Recognition of a molybdopterin synthase sulfur carrier subunit by a nanobody

An arginine in a loop was the most distinctive residue of this site on the molybdopterin synthase sulfur carrier subunit from the Terrabacteria group. The site also took in several strands and the C-terminal tail. All the structures and binding outcomes described here were computed, and none was measured.

Target sequence: MATVLLPGSLLALFPGVGRRHEIEGDTVAAVLVELDRSVPGIRDRLVEAGPRLRPHINVFVDGEPANLATAVPPSAVIHVLPAVSGGR

Starting nanobody (VHH), numbered sequentially along the chain: QLQLVESGGGLVQPGGSLRLSCEASGFTVSSYPMGWYRQAPGKQRELVAYIFTKGGTYYADSVKGRFTISRDNAKNTVYLQMNSLRPEDTAIYYCAKDDIRVDYDEDLYWGKGTPVTVSS

In silico complex, binder last:
Amino acid sequence: MATVLLPGSLLALFPGVGRRHEIEGDTVAAVLVELDRSVPGIRDRLVEAGPRLRPHINVFVDGEPANLATAVPPSAVIHVLPAVSGGR
Amino acid sequence: QLQLVESGGGLVQPGGSLRLSCEASGFTVSSYPMGWYRQAPGKQRELVAYIFTKGGTYYADSVKGRFTISRDNAKNTVYLQMNSLRPEDTAIYYCAKDDIRVDYDEDLYWGKGTPVTVSS
């Protein structure tokens, strides 16, 4: 079970959804599929055709840069951090 | 009360160096991920460098190899060392605390910013 931390700019698109999610999956790709079951439509905001992460989305597994194929250890922290952020 | 105070910005010629400081109060900088962001006129604020609680770092491709993020826990301060500066680095630079324990829409606490101008 991994902890997924979502950025505020993404949460603004999904009213009532919290930042912190406990999700099962052994790769980043699998975790995002499972996250989408809890938050329908969120995967489309993070992943584009290929499949690959959208260009302005940075994902880190336990502080290391990751892609969709990156392994997710048990109790990993997955940090989703957009390359661009809203101003004030 | 939380506060982030950036300093060290200014006017510098291309190829020059600056060191930005972000002094924190109201929390311990080593307990939270911290980042430097920048915003140039007419553009969105973009991530420049980020440091995780365990010390791992991330850099945008545009600054990799030229910028270094670090922290000094004794001074409760985060730094951005900027070398080989280019006119494209001109922006207002903001320090940010990533409040990973908050379950809100807004996950970053921002400083007021420090302007950097790279021009001959």
């Amino acid at each position: 079970m991994a902890t997924v931390l979502l950025p505020g700019s993404l949460l603004a698109l999904f009213p009532g959804v919290g930042r912190r999610h406990e999700i099962e999956g052994d790769t980043v790709a699998a975790v995002l599929v499972e996250l989408d079951r809890s938050v329908p439509g969120i995967r489309d905001r993070l992943v584009e055709a290929g499949p690959r992460l959208r260009p302005h989305i940075n994902v880190f597994v336990d502080g290391e840069p990751a892609n969709l194929a990156t392994a997710v250890p048990p109790s990993a922290v997955i940090h989703v951090l957009p390359a661009v952020s809203g101003g004030r | 009360q939380l506060q982030l105070v950036e300093s060290g910005g200014g006017l510098v010629q291309p190829g020059g160096s600056l060191r930005l400081s972000c002094e924190a109060s109201g929390f311990t900088v080593s307990s939270y991920p911290m980042g430097w962001y920048r915003q140039a006129p007419g553009k969105q604020r973009e991530l420049v460098a980020y440091i995780f609680t365990k010390g791992g770092t991330y850099y945008a491709d545009s600054v990799k190899g030229r910028f270094t993020i670090s922290r000094d826990n004794a001074k409760n301060t985060v730094y951005l060392q900027m070398n080989s500066l280019r006119p494209e680095d001109t922006a207002i630079y903001y320090c940010a605390k990533d409040d990973i324990r908050v379950d809100y829409d807004e996950d970053l606490y921002w400083g007021k910013g420090t302007p950097v101008t790279v021009s001959s």

That arginine, target R19, formed a salt bridge with D98 in the binder's CDR3. From CDR2, the aromatic residues Y50, F52 and Y58 met the target's strand residues N58, F60, H79 and L81. Framework residues Q44, R45, L47 and W110 lay along the target's tail, from A83 to S85. Each round tested one swap against the current lead, initially the starting design.

Round 1. Carrying Y50→F, the binder was predicted to bind far more weakly than the starting design. The tyrosine had hydrogen-bonded to target H79 and rested against target L81. Phenylalanine lacks only the hydroxyl, which suggested that this group mattered here, although the variant could not be placed reliably on the target.

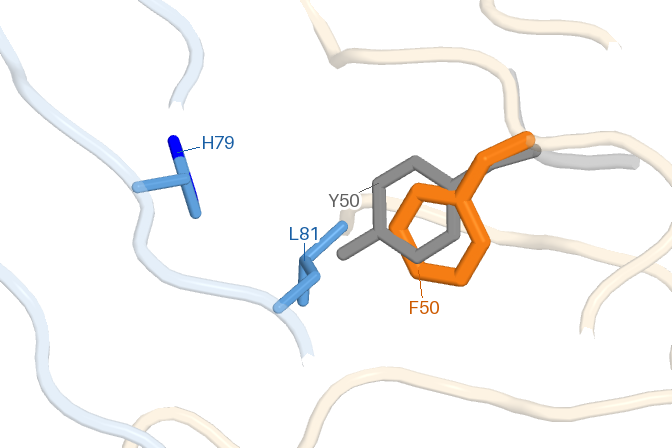
Y50→F beside target H79 and L81, with the old side chain gray, the new one orange and target residues blue. Dashes in these pictures mark polar contacts in a single prediction; some don't hold up in repeat predictions, and the text doesn't count them.

Round 2. With F52→N in CDR2, predicted binding went down sharply. The phenylalanine had lain against target F60, G63 and H79. A small polar amide was probably a poor substitute on this partly aromatic surface, and no dependable binding arrangement emerged.

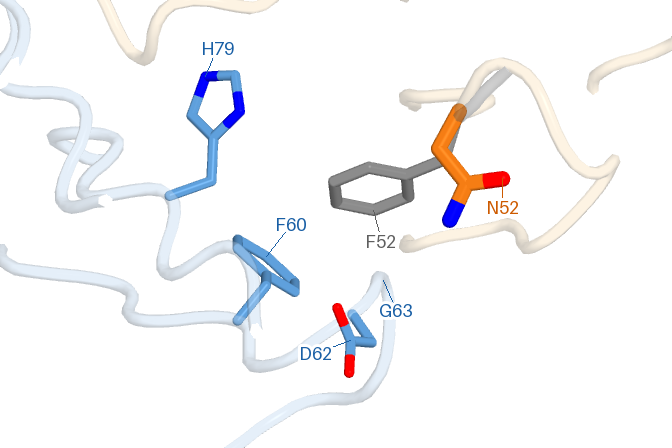
F52→N laid onto the earlier design's pose, with target F60, D62, G63 and H79.

Round 3. Incorporating F52→L greatly reduced the computed affinity. Leucine kept the position hydrophobic, yet the model of the complex was again uncertain. Hydrophobicity alone seemed insufficient for the patch formed by target F60, G63 and H79.

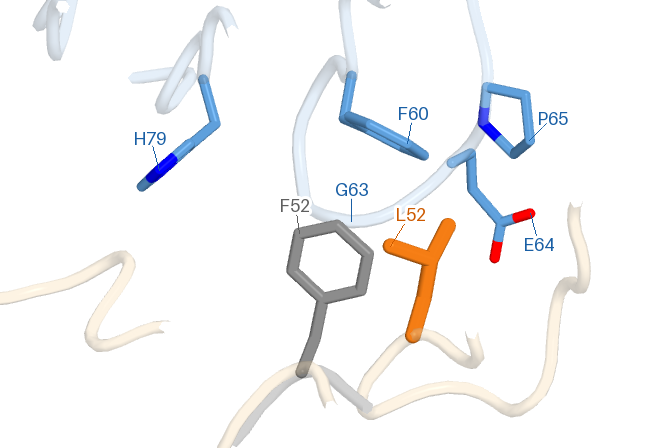
F52→L with target F60, G63, E64, P65 and H79.

Round 4. Under F52→M, modelled binding was far worse. Methionine is flexible and can often adapt to a nonpolar surface, but it too gave no trustworthy complex. Together, the three replacements suggested that target F60 and H79 were best met by a broad, flat ring.

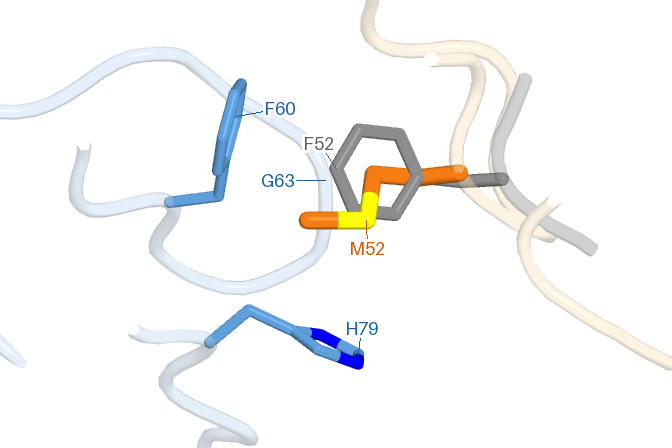
F52→M with target F60, G63 and H79.

Round 5. Following D98→A in CDR3, predicted binding was greatly reduced. The aspartate had paired with target R19 and hydrogen-bonded to target H79. Alanine's methyl group can do neither, which plausibly explained why the binder's placement became uncertain.

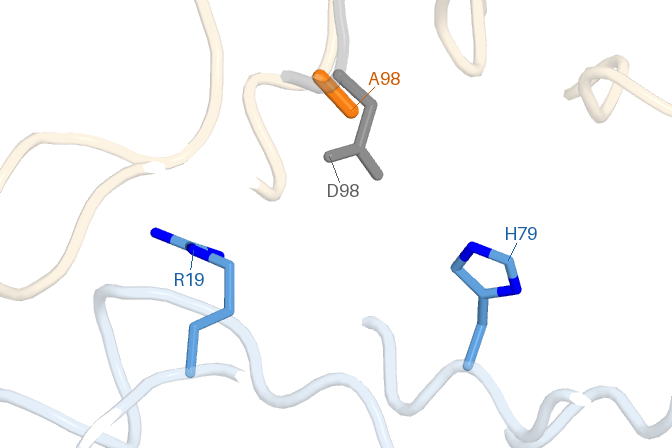
D98→A with target R19 and H79.

Round 6. When the binder carried D103→Q, its expected affinity rose. This CDR3 aspartate had only grazed target G18, R19 and R20. Glutamine packed against G18 and R20, hydrogen-bonded to the R20 backbone and formed a main-chain hydrogen bond with R19, so its longer, neutral side chain apparently suited this stretch. Elsewhere, binder Y58 gained contact with target P82 and a hydrogen bond to the backbone of target A83, which binder D61 also now touched. The variant became the current lead.

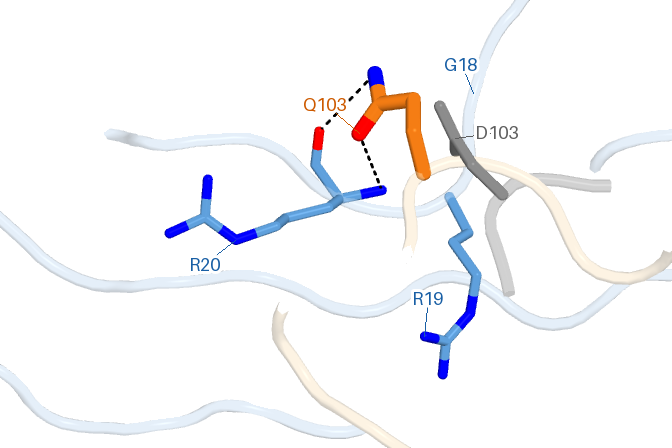
D103→Q with target G18, R19 and R20.

Round 7. Carrying Y104→M, the binder formed a weaker predicted interaction than the current lead. The CDR3 tyrosine had covered target G18, whereas methionine merely brushed target R19. Binder Q103 also lost its packing against G18, and binder Y58 and D61 lost their contacts with target A83. Glycine leaves its backbone exposed, and a flat ring probably lay on it better than a flexible chain.

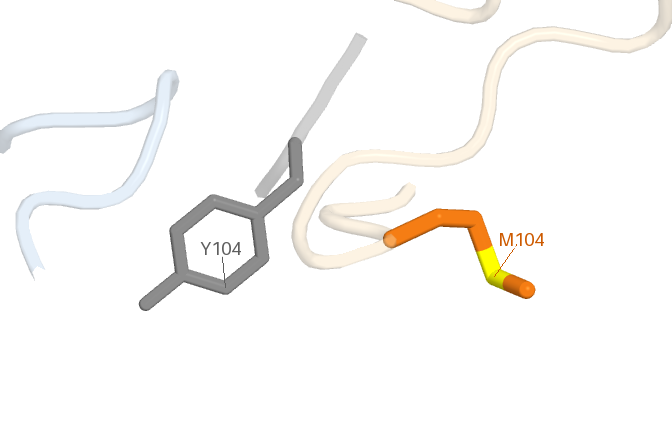
Y104→M, with the old binder laid onto the new pose.

Round 8. With D99→N, computed binding went up. Both CDR3 residues made a backbone hydrogen bond with target R19, so the local contact did not explain the gain from removing a charge. The binder shifted, however. Framework Y37 met target S85, and two starting contacts reappeared: binder Q44 against target V84, and the main-chain bond from binder R45 to S85. Binder Y50 lost its hydrogen bond and packing with target H79, and binder Y58 left target L81. Closer engagement of the tail may have outweighed these losses, and the swap was carried forward with Q103.

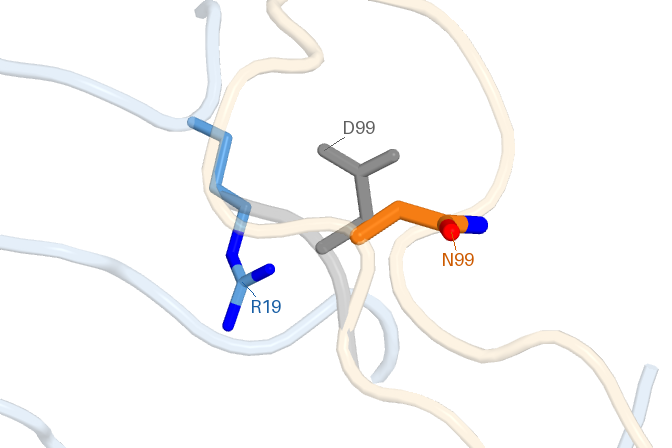
D99→N beside target R19, with the old binder laid onto the new pose.

Round 9. Incorporating V102→G cut the predicted affinity severely. Valine had scarcely touched target R19 and R20, and glycine made no consistent contact. The binder moved, losing the main-chain bond from its Q103 to target R19, along with the contacts of its Y37 with target S85 and its Y104 with target V17. Branched valine restricts the backbone far more than glycine does, so it may have held CDR3 in shape.

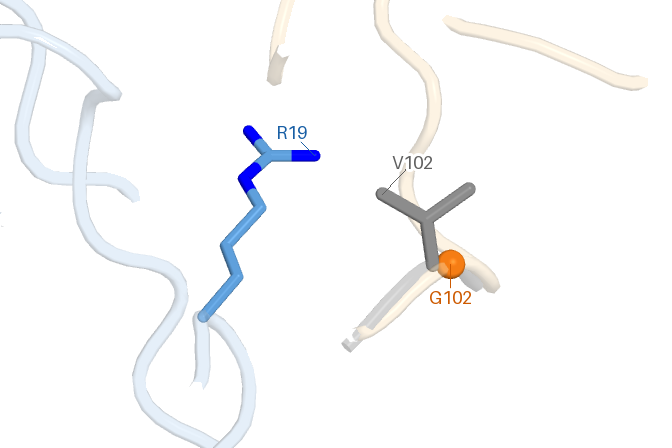
V102→G with target R19.

Round 10. Under G56→Q in CDR2, modelled binding was better. Glycine had made only slight contact with target G63. Glutamine packed against that residue and hydrogen-bonded to the backbone of target D62, apparently extending the interface enough to offset a lost contact between binder Y104 and target V17. The current lead now carried Q56, N99 and Q103.

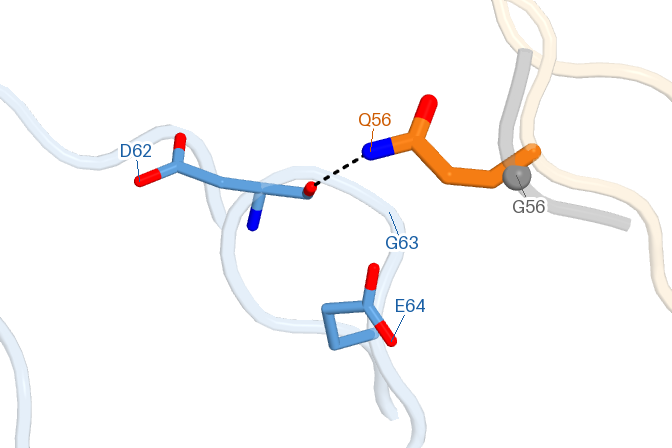
G56→Q with target D62, G63 and E64.

Round 11. Following D98→G, computed binding was much reduced. In the current lead, the aspartate still formed its salt bridge with target R19 but no longer bonded to target H79. Glycine, like alanine before it, left no reliable complex, which pointed to the charge pair as this position's main contribution.

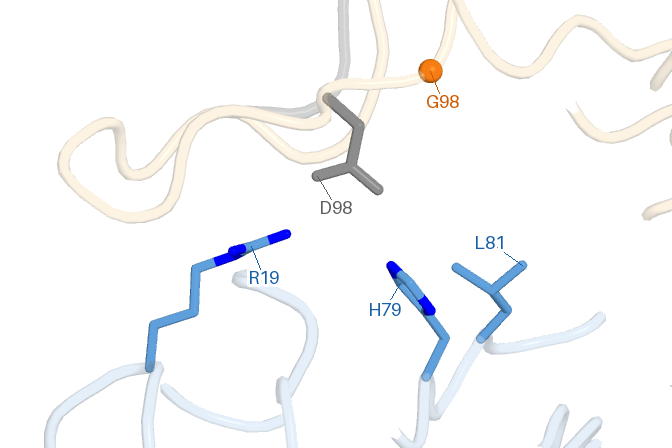
D98→G with target R19, H79 and L81.

Round 12. When the binder carried Y58→L, its expected affinity fell steeply. The binder's tyrosine had hydrogen-bonded to target N58 while lying against both that residue and target F60. Leucine offers neither a hydroxyl nor an aromatic face, and the variant could not be positioned with confidence. Either loss could have been responsible.

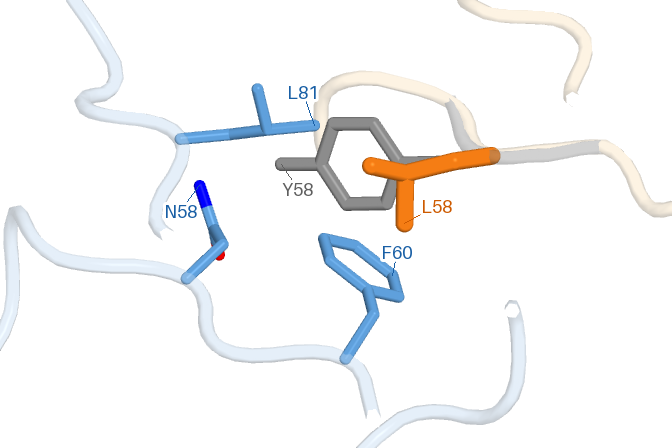
Y58→L laid onto the earlier design's pose, with target N58, F60 and L81.

Round 13. Carrying Q103→D, a return to the starting residue, the binder formed a far weaker predicted interaction than the current lead. Aspartate hydrogen-bonded to the backbone of target R19 and R20, and binder D107 gained contact with target P7. Glutamine's packing against target G18 and R20 was gone, however, suggesting that hydrogen bonds alone were not enough here.

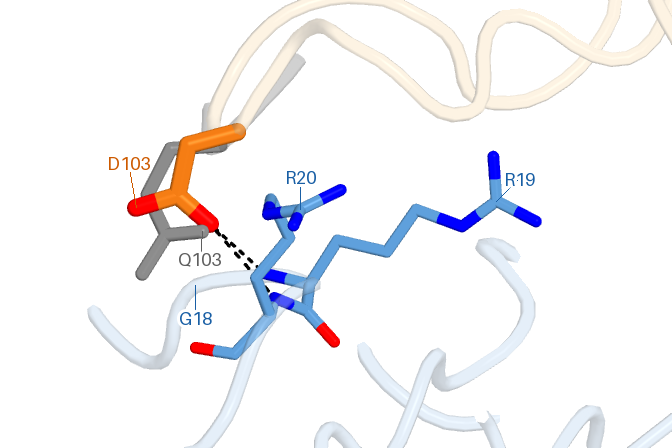
Q103→D with target G18, R19 and R20.

Round 14. With Y50→K, modelled binding went down by a wide margin. Lysine still touched target L81, as tyrosine had, but it brought a positive charge close to target R19. The binder shifted, and although its D98 gained a hydrogen bond to target H79, its Y37, Q44 and R45 lost their contacts with the target's tail. Charge repulsion was a likely cause, perhaps compounded by loss of the tyrosine itself.

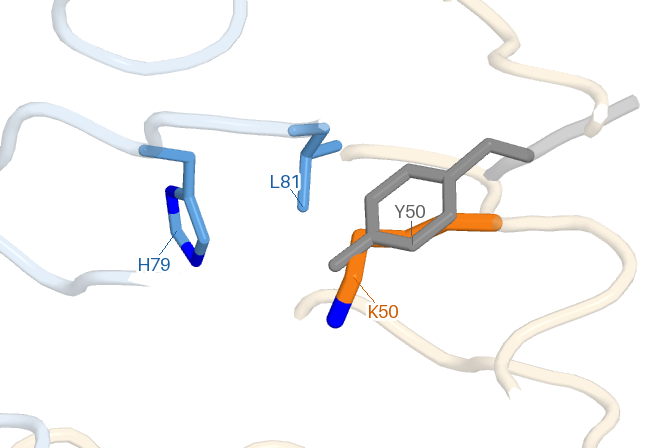
Y50→K with target H79 and L81.

Round 15. Incorporating R101→Y left the predicted affinity about the same. Arginine and tyrosine each made only glancing contact with target R20, so this CDR3 side chain appeared to contribute little to recognition. The current lead kept its arginine.

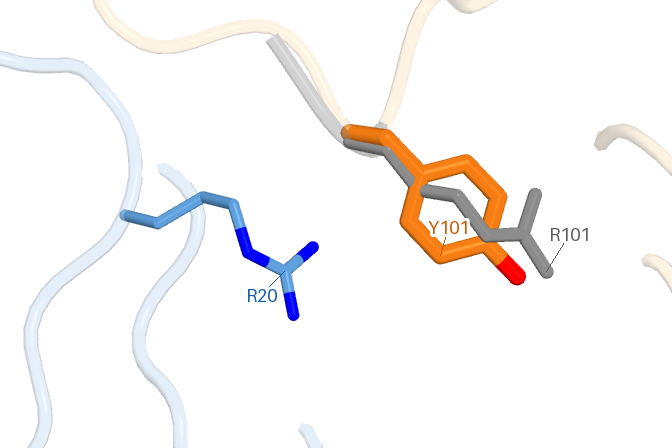
R101→Y with target R20.

Round 16. Under P33→Q in CDR1, computed binding was far worse. Proline had only just reached target H79, whereas glutamine hydrogen-bonded to it, and binder Y50 and D98 gained contacts with the same histidine. These added contacts did not explain the result. Proline's rigidity may have supported the local backbone.

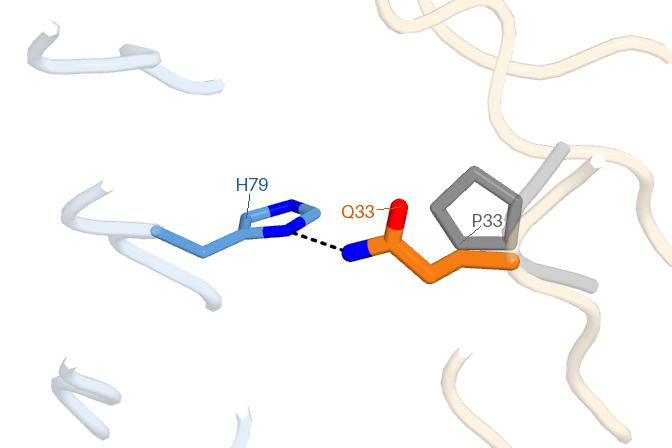
P33→Q with target H79.

Round 17. Following Y104→D, predicted binding was sharply reduced. Aspartate gave up the tyrosine's contact with target G18 and found no lasting partner. Neighboring binder Q103 lost its packing against target G18 and R20 and its hydrogen bond to the R20 backbone, although binder D107 gained contact with target P7. As with methionine, the disturbance spread to Q103, which may have deepened the loss.

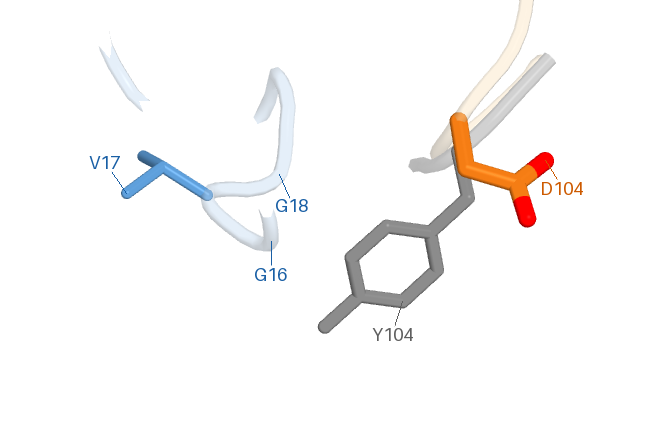
Y104→D with target G16, V17 and G18.

Round 18. When the binder carried Q103→S, its expected affinity fell. Serine preserved the contact with target G18 and the main-chain bond with target R19, but neither packed against nor bonded to target R20, probably because it was too short. The penalty was smaller than for aspartate, which was charged and had lost the G18 packing as well.

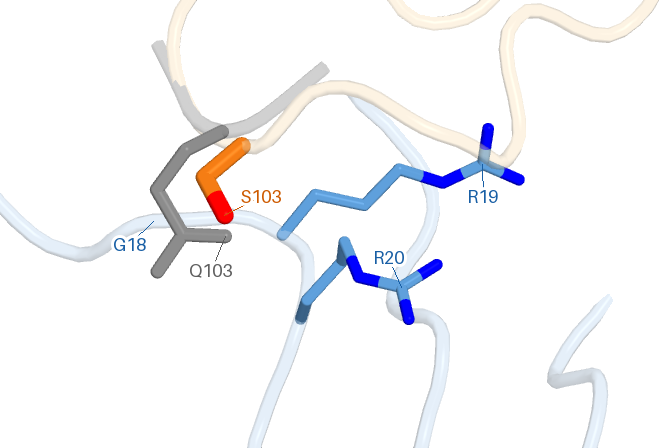
Q103→S with target G18, R19 and R20.

Round 19. Carrying Y104→S, the binder was modelled to bind more weakly than the current lead. Serine left target G18 and only skimmed target L11. Other binder residues gained contacts: Q103 with the backbone of target R19, D105 with target G8, and D107 with target P7. These may have softened the loss, but every replacement of Y104 had forfeited its G18 packing and ranked lower.

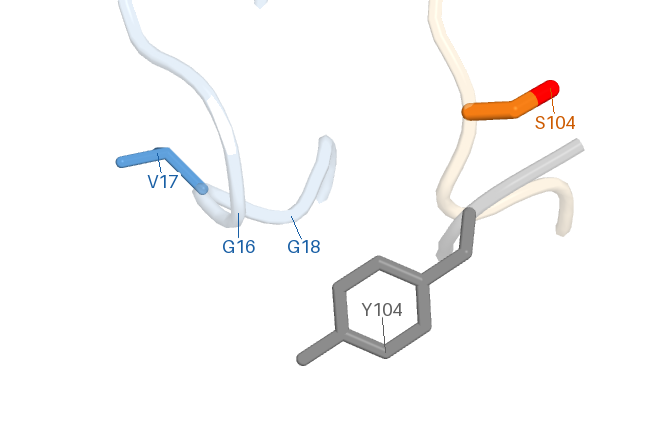
Y104→S with target G16, V17 and G18.

The best design overall was the lead from round 10, which combined G56→Q, D99→N and D103→Q. Its predicted binding was far better than that of the starting design, and its interface was modelled with confidence.

Final sequence: QLQLVESGGGLVQPGGSLRLSCEASGFTVSSYPMGWYRQAPGKQRELVAYIFTKGQTYYADSVKGRFTISRDNAKNTVYLQMNSLRPEDTAIYYCAKDNIRVQYDEDLYWGKGTPVTVSS

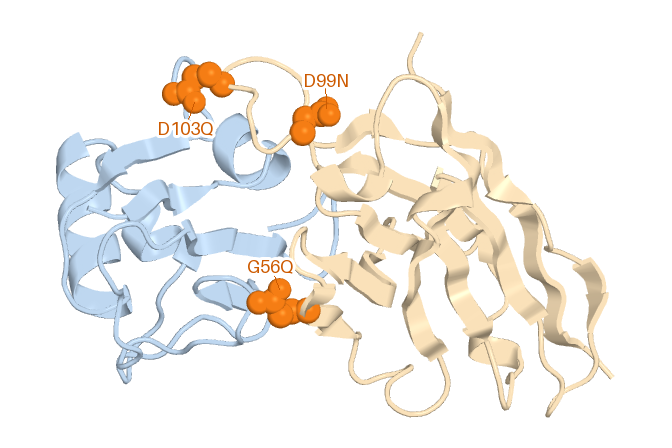
The whole final complex, with the target pale blue, the binder pale orange and the side chains that differ from the start as orange spheres.

The predictions favored a binder that engaged three parts of this target together. On the strands, they favored aromatic CDR2 residues: tyrosine at 50 against target L81, phenylalanine at 52 against target F60 and H79, and tyrosine at 58 against target N58 and F60. A glutamine at 56 extended this patch to target D62 and G63. Around target R19, they favored a CDR3 with aspartate at 98 for the salt bridge, neutral asparagine at 99, glutamine at 103 to span target G18 to R20, and tyrosine at 104 over G18. Along the tail, they favored keeping framework Y37, Q44 and R45 in contact with target V84 and S85.

The changes to avoid were loss of the charge at binder position 98, a positive charge at 50, aspartate at 103 or 104, and replacement of the CDR2 aromatics, even Y50 by phenylalanine. Among the lightly contacting binder residues, R101 tolerated tyrosine, but the predictions favored retaining P33 and V102, probably for the shape they gave their loops.